# Mutational analysis of a minibinder against a RimJ/RimL-family N-acetyltransferase

The starting design is an 87-residue, three-helix minibinder directed at a RimJ/RimL-family protein N-acetyltransferase from Hyphomicrobiales. All structures, and all gains or losses in binding described here, are computed rather than measured.

Target sequence: MRHLQLSTRRASIRLFVPEDAPDIFASISPEITRHMAWDPPETEAAFADVWRSWLKTIEDGSEFHFVVRSRNDDRFLGVIGVHAALTGTPELGIWLRSEAHGLGFGRELIGTIIGWASESFPIRYFEYPVAEENIASRRIAEAYGGEVRGHRTNPKYRSLVYHIPPMRA

Starting binder sequence: LSEPERLLKDFWDVMREYVEAYEEGGEELIELYKEFVKLSLDLRLRIQQGEEFTEEELEEYKRKFREKKKEFEKLKKKYEKKQRKKR

The predicted pose of the binder on its target:
Amino acid sequence: MRHLQLSTRRASIRLFVPEDAPDIFASISPEITRHMAWDPPETEAAFADVWRSWLKTIEDGSEFHFVVRSRNDDRFLGVIGVHAALTGTPELGIWLRSEAHGLGFGRELIGTIIGWASESFPIRYFEYPVAEENIASRRIAEAYGGEVRGHRTNPKYRSLVYHIPPMRA
Amino acid sequence: LSEPERLLKDFWDVMREYVEAYEEGGEELIELYKEFVKLSLDLRLRIQQGEEFTEEELEEYKRKFREKKKEFEKLKKKYEKKQRKKR
């Protein structure tokens, strides 16, 4: 599993390794986490507790934490999570650096992950929680046939939970 | 399909049966499913990378598959018995 690599037209998608942590930590900001259920770790040490848990869940196949980089220059673009991968209804999460917004990366990346996961696991549907105000992410879910099937509330916002069907071969 | 690809489909069929048959998932079933997932992803990655497989390597994947499938069938029967006792 350590060598799992996916490609899109413009991006590489690889499983997280500790060498990615500085790029991720430097990019986490209150702006990015405004519509996320978690807050920015205060220090690299605090973030290390988080990504050590990612290594464990990657190892046992229960989660996948992907790092996205540009194929042109290897710049860090964002992170994709596949949670509860051992269920028939894994949950997807994505965040991108602001420089990658509005360029179609979200749709490109989510489509590739959905395709890969649909081929790799038996999927009934993907869960994709999206802050209600995050119109761009909602449009991505809808582009892949996603429909709102629930909601969640946390101290920061209300999210809609999309169910996205698996890609059929 | 090549022999490795056919074996990968066999892994998939067992994983599908697990997910479709056991919505709640017992702890023992979850651990066994993790093992199926690990083997399946390892095999898929090697196929995608164009690796050639020796007869010994393929037989080892087949042995692990048969072993895990047998364990899955035992757990499936155990789970069915627990359902009857709860009634």

The binder engages the target through two helices. On helix 1, W12 covers target residues E119 to P122, where a helix runs into a loop, and M15, R16 and V19 gather around the target's P122. On helix 2, Y33, K34 and V37 meet target L86, and L41 rests against target M1, F64 and F121. Binder K34 also forms a salt bridge with target D60, while K38 and R44 hydrogen-bond to the target backbone at E59 and E119, respectively.

Each variant is built on, and compared with, the best design so far, called the template. Mutations always refer to the binder.

## 1. K34E/L41I

K34E/L41I lowers the predicted affinity. In the template, K34 pairs with target D60 and L41 lies against a hydrophobic patch. Glutamate would bring like charges together, and isoleucine moves a branch closer to the helix backbone. The variant has no reliable pose, and either mutation could be responsible.

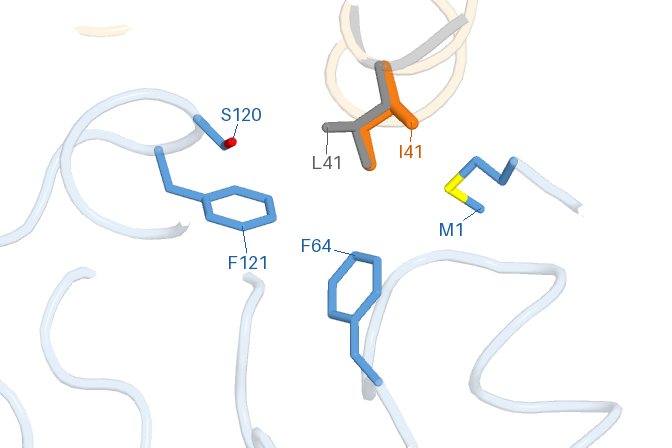
L41I overlaid on the template's pose near target M1, F64 and F121, with the old side chain in gray, the new one in orange and target residues in blue. Throughout, dashed lines are the polar contacts of just the one model drawn; only those that persist from model to model count as bonds in the text.

## 2. W12F/L75M

W12F/L75M probably brings a gain in affinity. The smaller ring of F12 keeps target S120, F121 and P122 but gives up E119, and binder R44 gains contact with target S120. Position 75, on helix 3, has no steady target contact before or after. Phenylalanine may fit the loop more neatly, although the two mutations are not separated. Both enter the template.

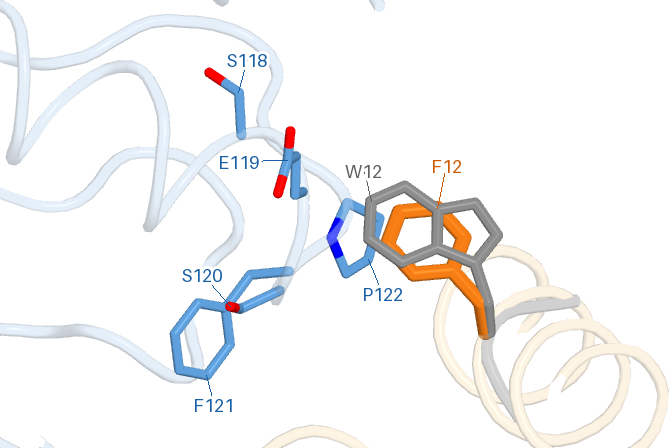
W12F beside target E119, S120, F121 and P122.

## 3. K38H/R44Y

With K38H/R44Y, predicted binding drops sharply. Binder K38 and R44 are long, positively charged residues that donate hydrogen bonds to the target backbone at acidic E59 and E119. Their aromatic replacements are less flexible and largely uncharged, so they may not reproduce those bonds. No dependable pose is obtained to show which matters more.

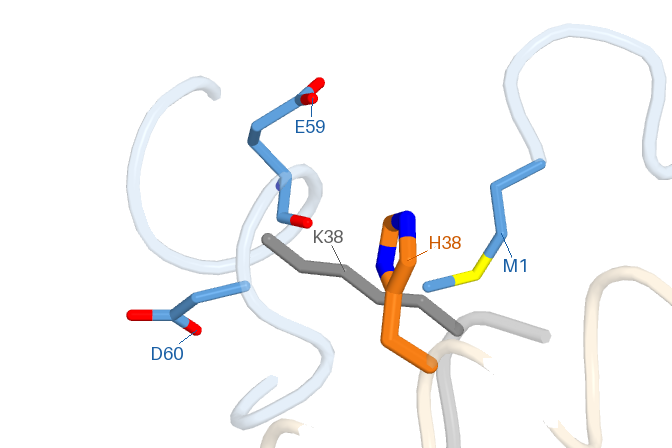
K38H near target E59 and D60.

## 4. M15I/L41Y/D42E

The modelled interface of M15I/L41Y/D42E is likely worse than the template's, and its pose is uncertain. Binder M15 normally lies against target F121 and P122, and L41 against F64 and F121, while D42 has no stable contact. A β-branched residue at 15 or a bulky phenol at 41 could disturb the packing around target F121.

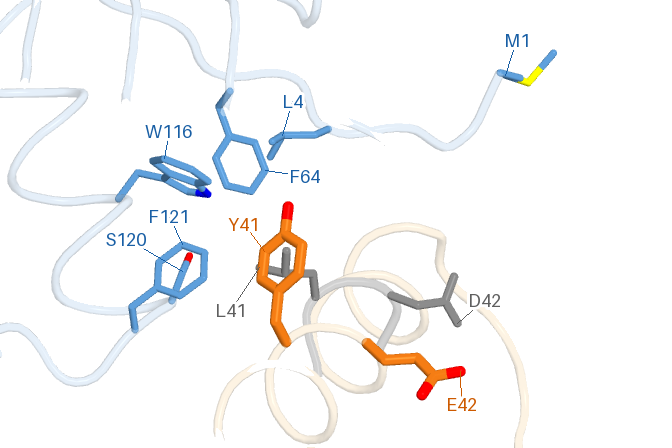
L41Y and D42E near target F64, W116 and F121.

## 5. D42A/R44Y

D42A/R44Y greatly reduces the predicted affinity and leaves the binding mode unresolved. Binder D42 makes no lasting target contact, whereas R44 bonds to the E119 backbone and lies along target E119 and S120. R44Y is shared with variant 3, which makes it the likelier cause, though it is not isolated.

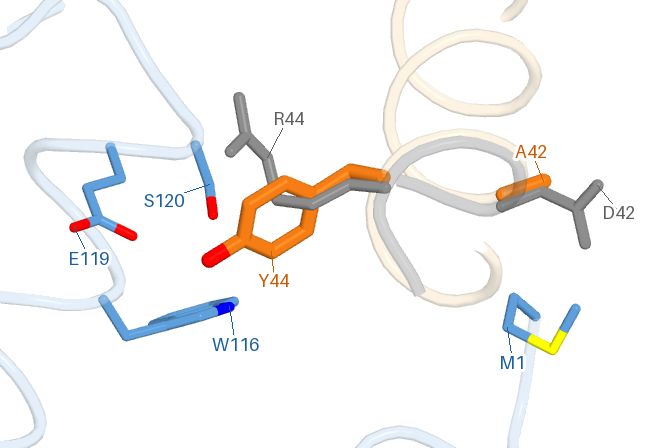
R44Y and D42A overlaid on the template's pose near target W116, E119 and S120.

## 6. L41V/R44I/Q49N

The computed effect of L41V/R44I/Q49N is a large loss of affinity. Valine offers less reach toward target F64 and F121, and isoleucine has no side-chain donor for the E119 backbone. Binder Q49 only grazes target H3, so shortening it may matter less. With no trustworthy pose, these explanations remain inferences.

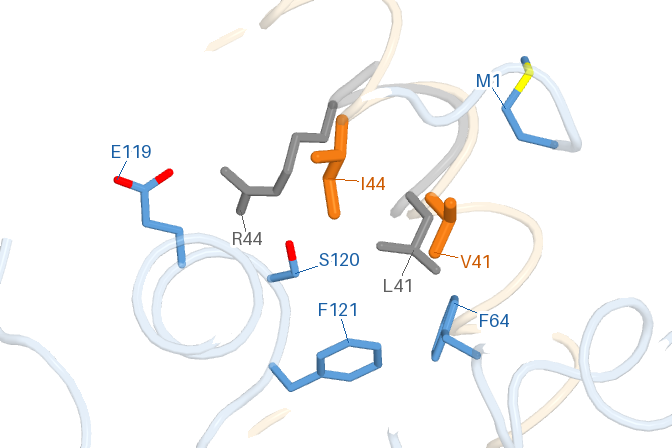
L41V and R44I overlaid on the template's pose near target F64, E119, S120 and F121.

## 7. M15V/K34T/L41M

Predicted binding falls steeply with M15V/K34T/L41M, and the binder cannot be placed with confidence. Threonine cannot form K34's salt bridge with target D60. Valine at 15 and methionine at 41 remain hydrophobic but reshape two side chains that meet target F121. The individual contributions are unknown.

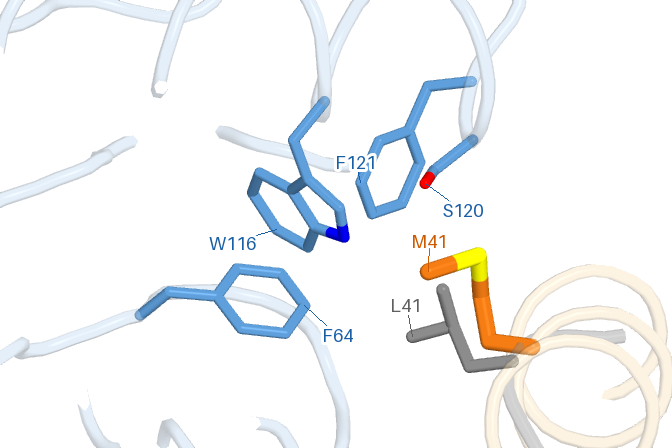
L41M overlaid on the template's pose near target F64, W116 and F121.

## 8. R44L

R44L gives a modelled interface far poorer than the template's, with no settled pose. This single mutation isolates position 44. Leucine suits a helix and could supply some packing, but it has neither arginine's charge nor its hydrogen-bonding group. The polar interaction at target E119 therefore appears important, consistent with the tyrosine and isoleucine variants.

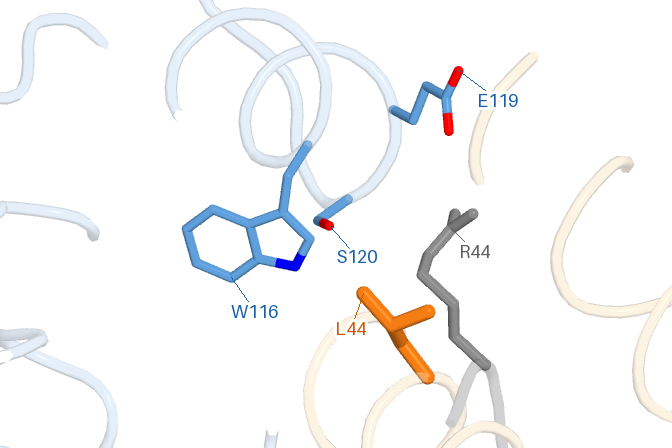
R44L near target W116, E119 and S120.

## 9. Y22I

Y22I raises the predicted affinity substantially. Neither tyrosine nor isoleucine at this helix 1 position contacts the target steadily. The neighbouring binder residue E23, however, gains a hydrogen bond to the backbone of target G88 and a salt bridge with target R124. The smaller side chain may let helix 1 settle differently, bringing E23 within reach of both loops. Y22I joins the template.

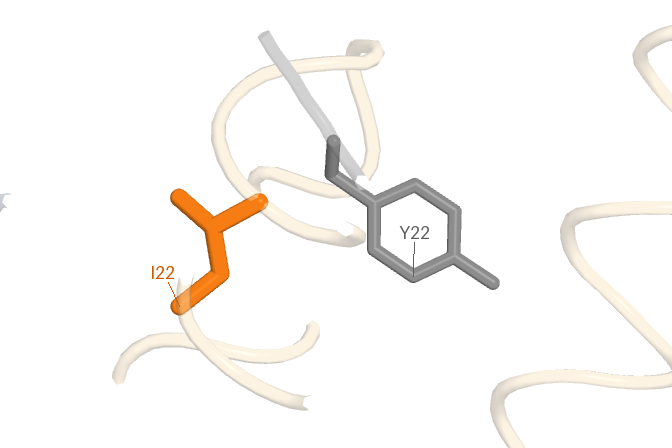
Y22I, with the two binders superimposed and no target residue near enough to be drawn.

## 10. F12H/Y33H/K34Q

F12H/Y33H/K34Q probably costs a great deal of affinity. The histidines put smaller, more polar rings where binder F12 meets target S120 to P122 and binder Y33 meets target L86. Glutamine at 34 removes the charge facing target D60. Any of these could contribute, and the pose is too uncertain to distinguish them.

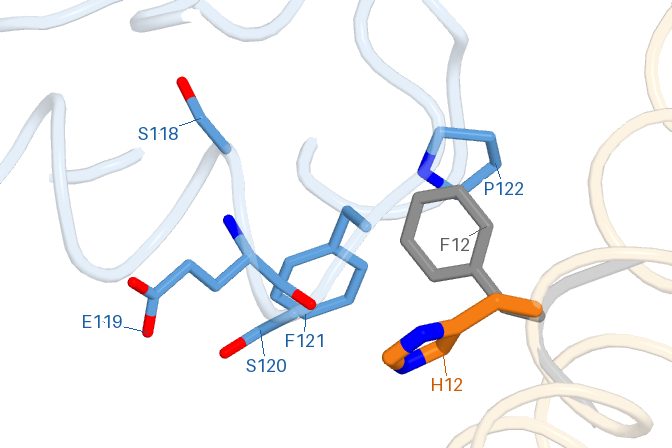
F12H overlaid on the template's pose beside target S120, F121 and P122.

## 11. F12D/R44I

Given F12D/R44I, predicted binding declines markedly and no clear pose emerges. Aspartate replaces the ring against target F121 and P122 with a negative charge close to target E119, while isoleucine cannot make R44's hydrogen bond. Because R44L alone is so damaging, this variant says little about position 12 by itself.

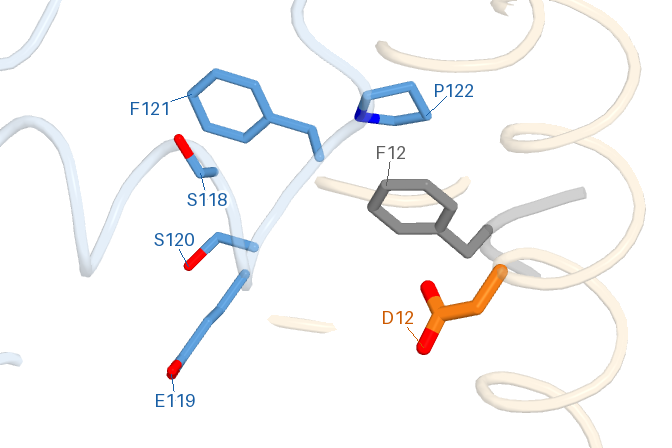
F12D beside target E119, S120, F121 and P122.

## 12. Y18Q

The interface of Y18Q is predicted to be much worse than the template's. This helix 1 position makes no steady target contact with either side chain, so direct contacts do not explain the result. The tyrosine may support the binder's own helical packing.

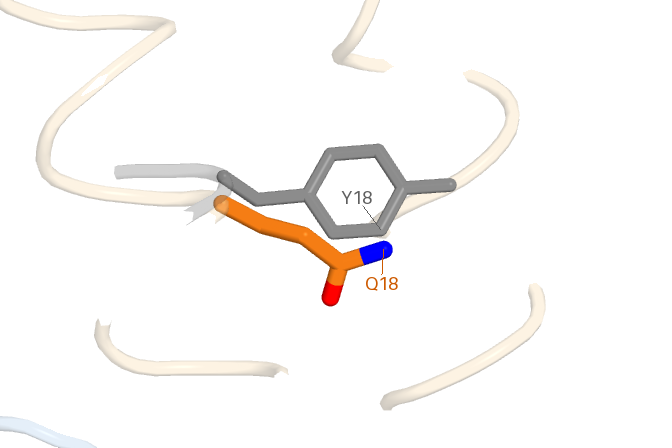
Y18Q, with no target residue near enough to be drawn.

## 13. M15I/L45Q

M15I/L45Q strongly lowers the predicted affinity and yields no convincing pose. Isoleucine may follow target F121 and P122 less well than flexible methionine, as also suspected in variant 4. Glutamine makes position 45 polar where leucine lies against target H3. Neither mutation is examined alone.

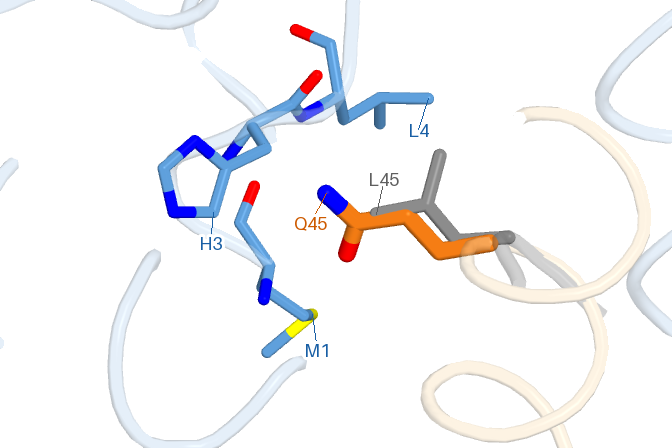
L45Q overlaid on the template's pose near target M1, H3 and L4.

## 14. L41I

For L41I, the estimate is a loss of affinity. I41 touches the same target residues as leucine, M1, F64 and F121, and binder L45 even gains contact with target L4. The contacts thus do not account for the loss, which may reflect a subtler preference for leucine's shape or helix propensity. The pose survives here, hinting that K34E helped unsettle variant 1, although the templates differ.

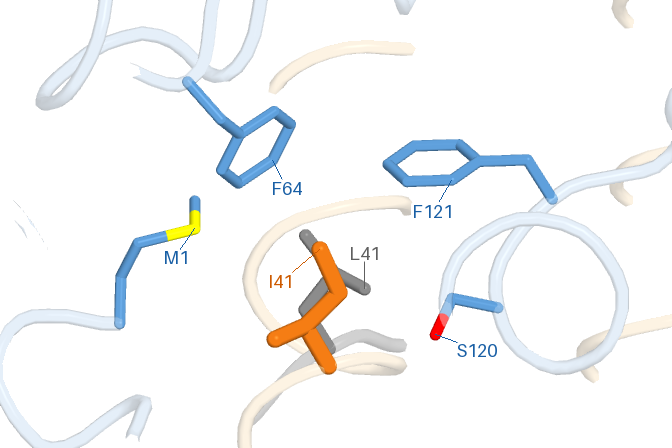
L41I against target M1, F64 and F121.

## 15. L8A/L45Y/F65Y

With L8A/L45Y/F65Y, predicted binding rises. The larger Y45 retains target H3 and extends to L4 on the adjoining strand, and binder F12 picks up target E119. Positions 8 (helix 1) and 65 (helix 3) have no steady target contact before or after. Broader packing by Y45 is a plausible explanation, but indirect effects of the other two cannot be excluded. All three are carried forward.

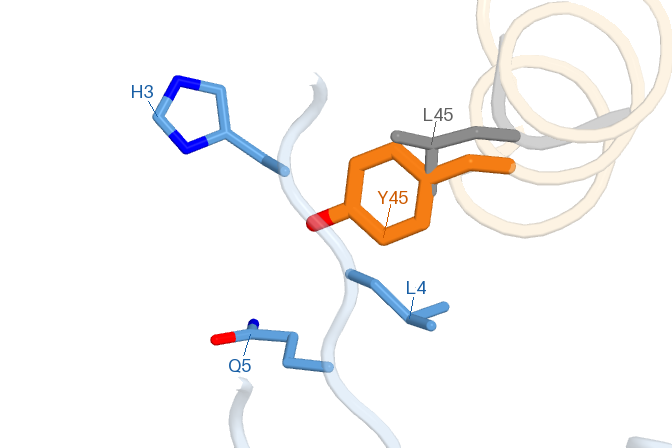
L45Y beside target H3, L4 and Q5.

## Final design and target preferences

The best design is variant 15, which differs from the start by L8A/W12F/Y22I/L45Y/F65Y/L75M and is predicted to bind far better.

Final binder sequence: LSEPERLAKDFFDVMREYVEAIEEGGEELIELYKEFVKLSLDLRYRIQQGEEFTEEELEEYKRKYREKKKEFEKMKKKYEKKQRKKR

Its interface is modelled with confidence. It also includes a salt bridge from binder K38 to target E59 and a hydrogen bond from binder Q48 to the backbone of target Q5.

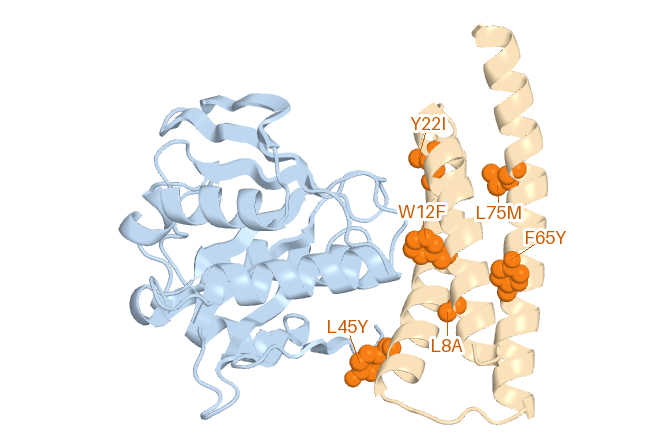
The final complex, with the target in pale blue, the binder in pale orange and side chains that differ from the start as orange spheres.

The predictions favor hydrophobic packing around target F121 and P122, supplied by binder F12, M15, V19, V37 and L41, with leucine preferred over isoleucine at 41. Binder Y33 covers target L86, and tyrosine at 45 appears to suit target H3 and L4.

Around this core, they favor complementary charges and backbone hydrogen bonds. Arginine at binder position 44, bonding to target E119, has the clearest support. Lysines at 34 and 38 face target D60 and E59, and E23 reaches target G88 and R124 once position 22 is isoleucine.

The changes to avoid are replacing binder R44 with a hydrophobic or aromatic residue and replacing Y18 with glutamine, even though Y18 makes no steady target contact. Removing the positive charge at 34 or 38, placing polar residues at 12, and β-branching at 15 also look unfavorable, but that evidence comes only from combined mutations.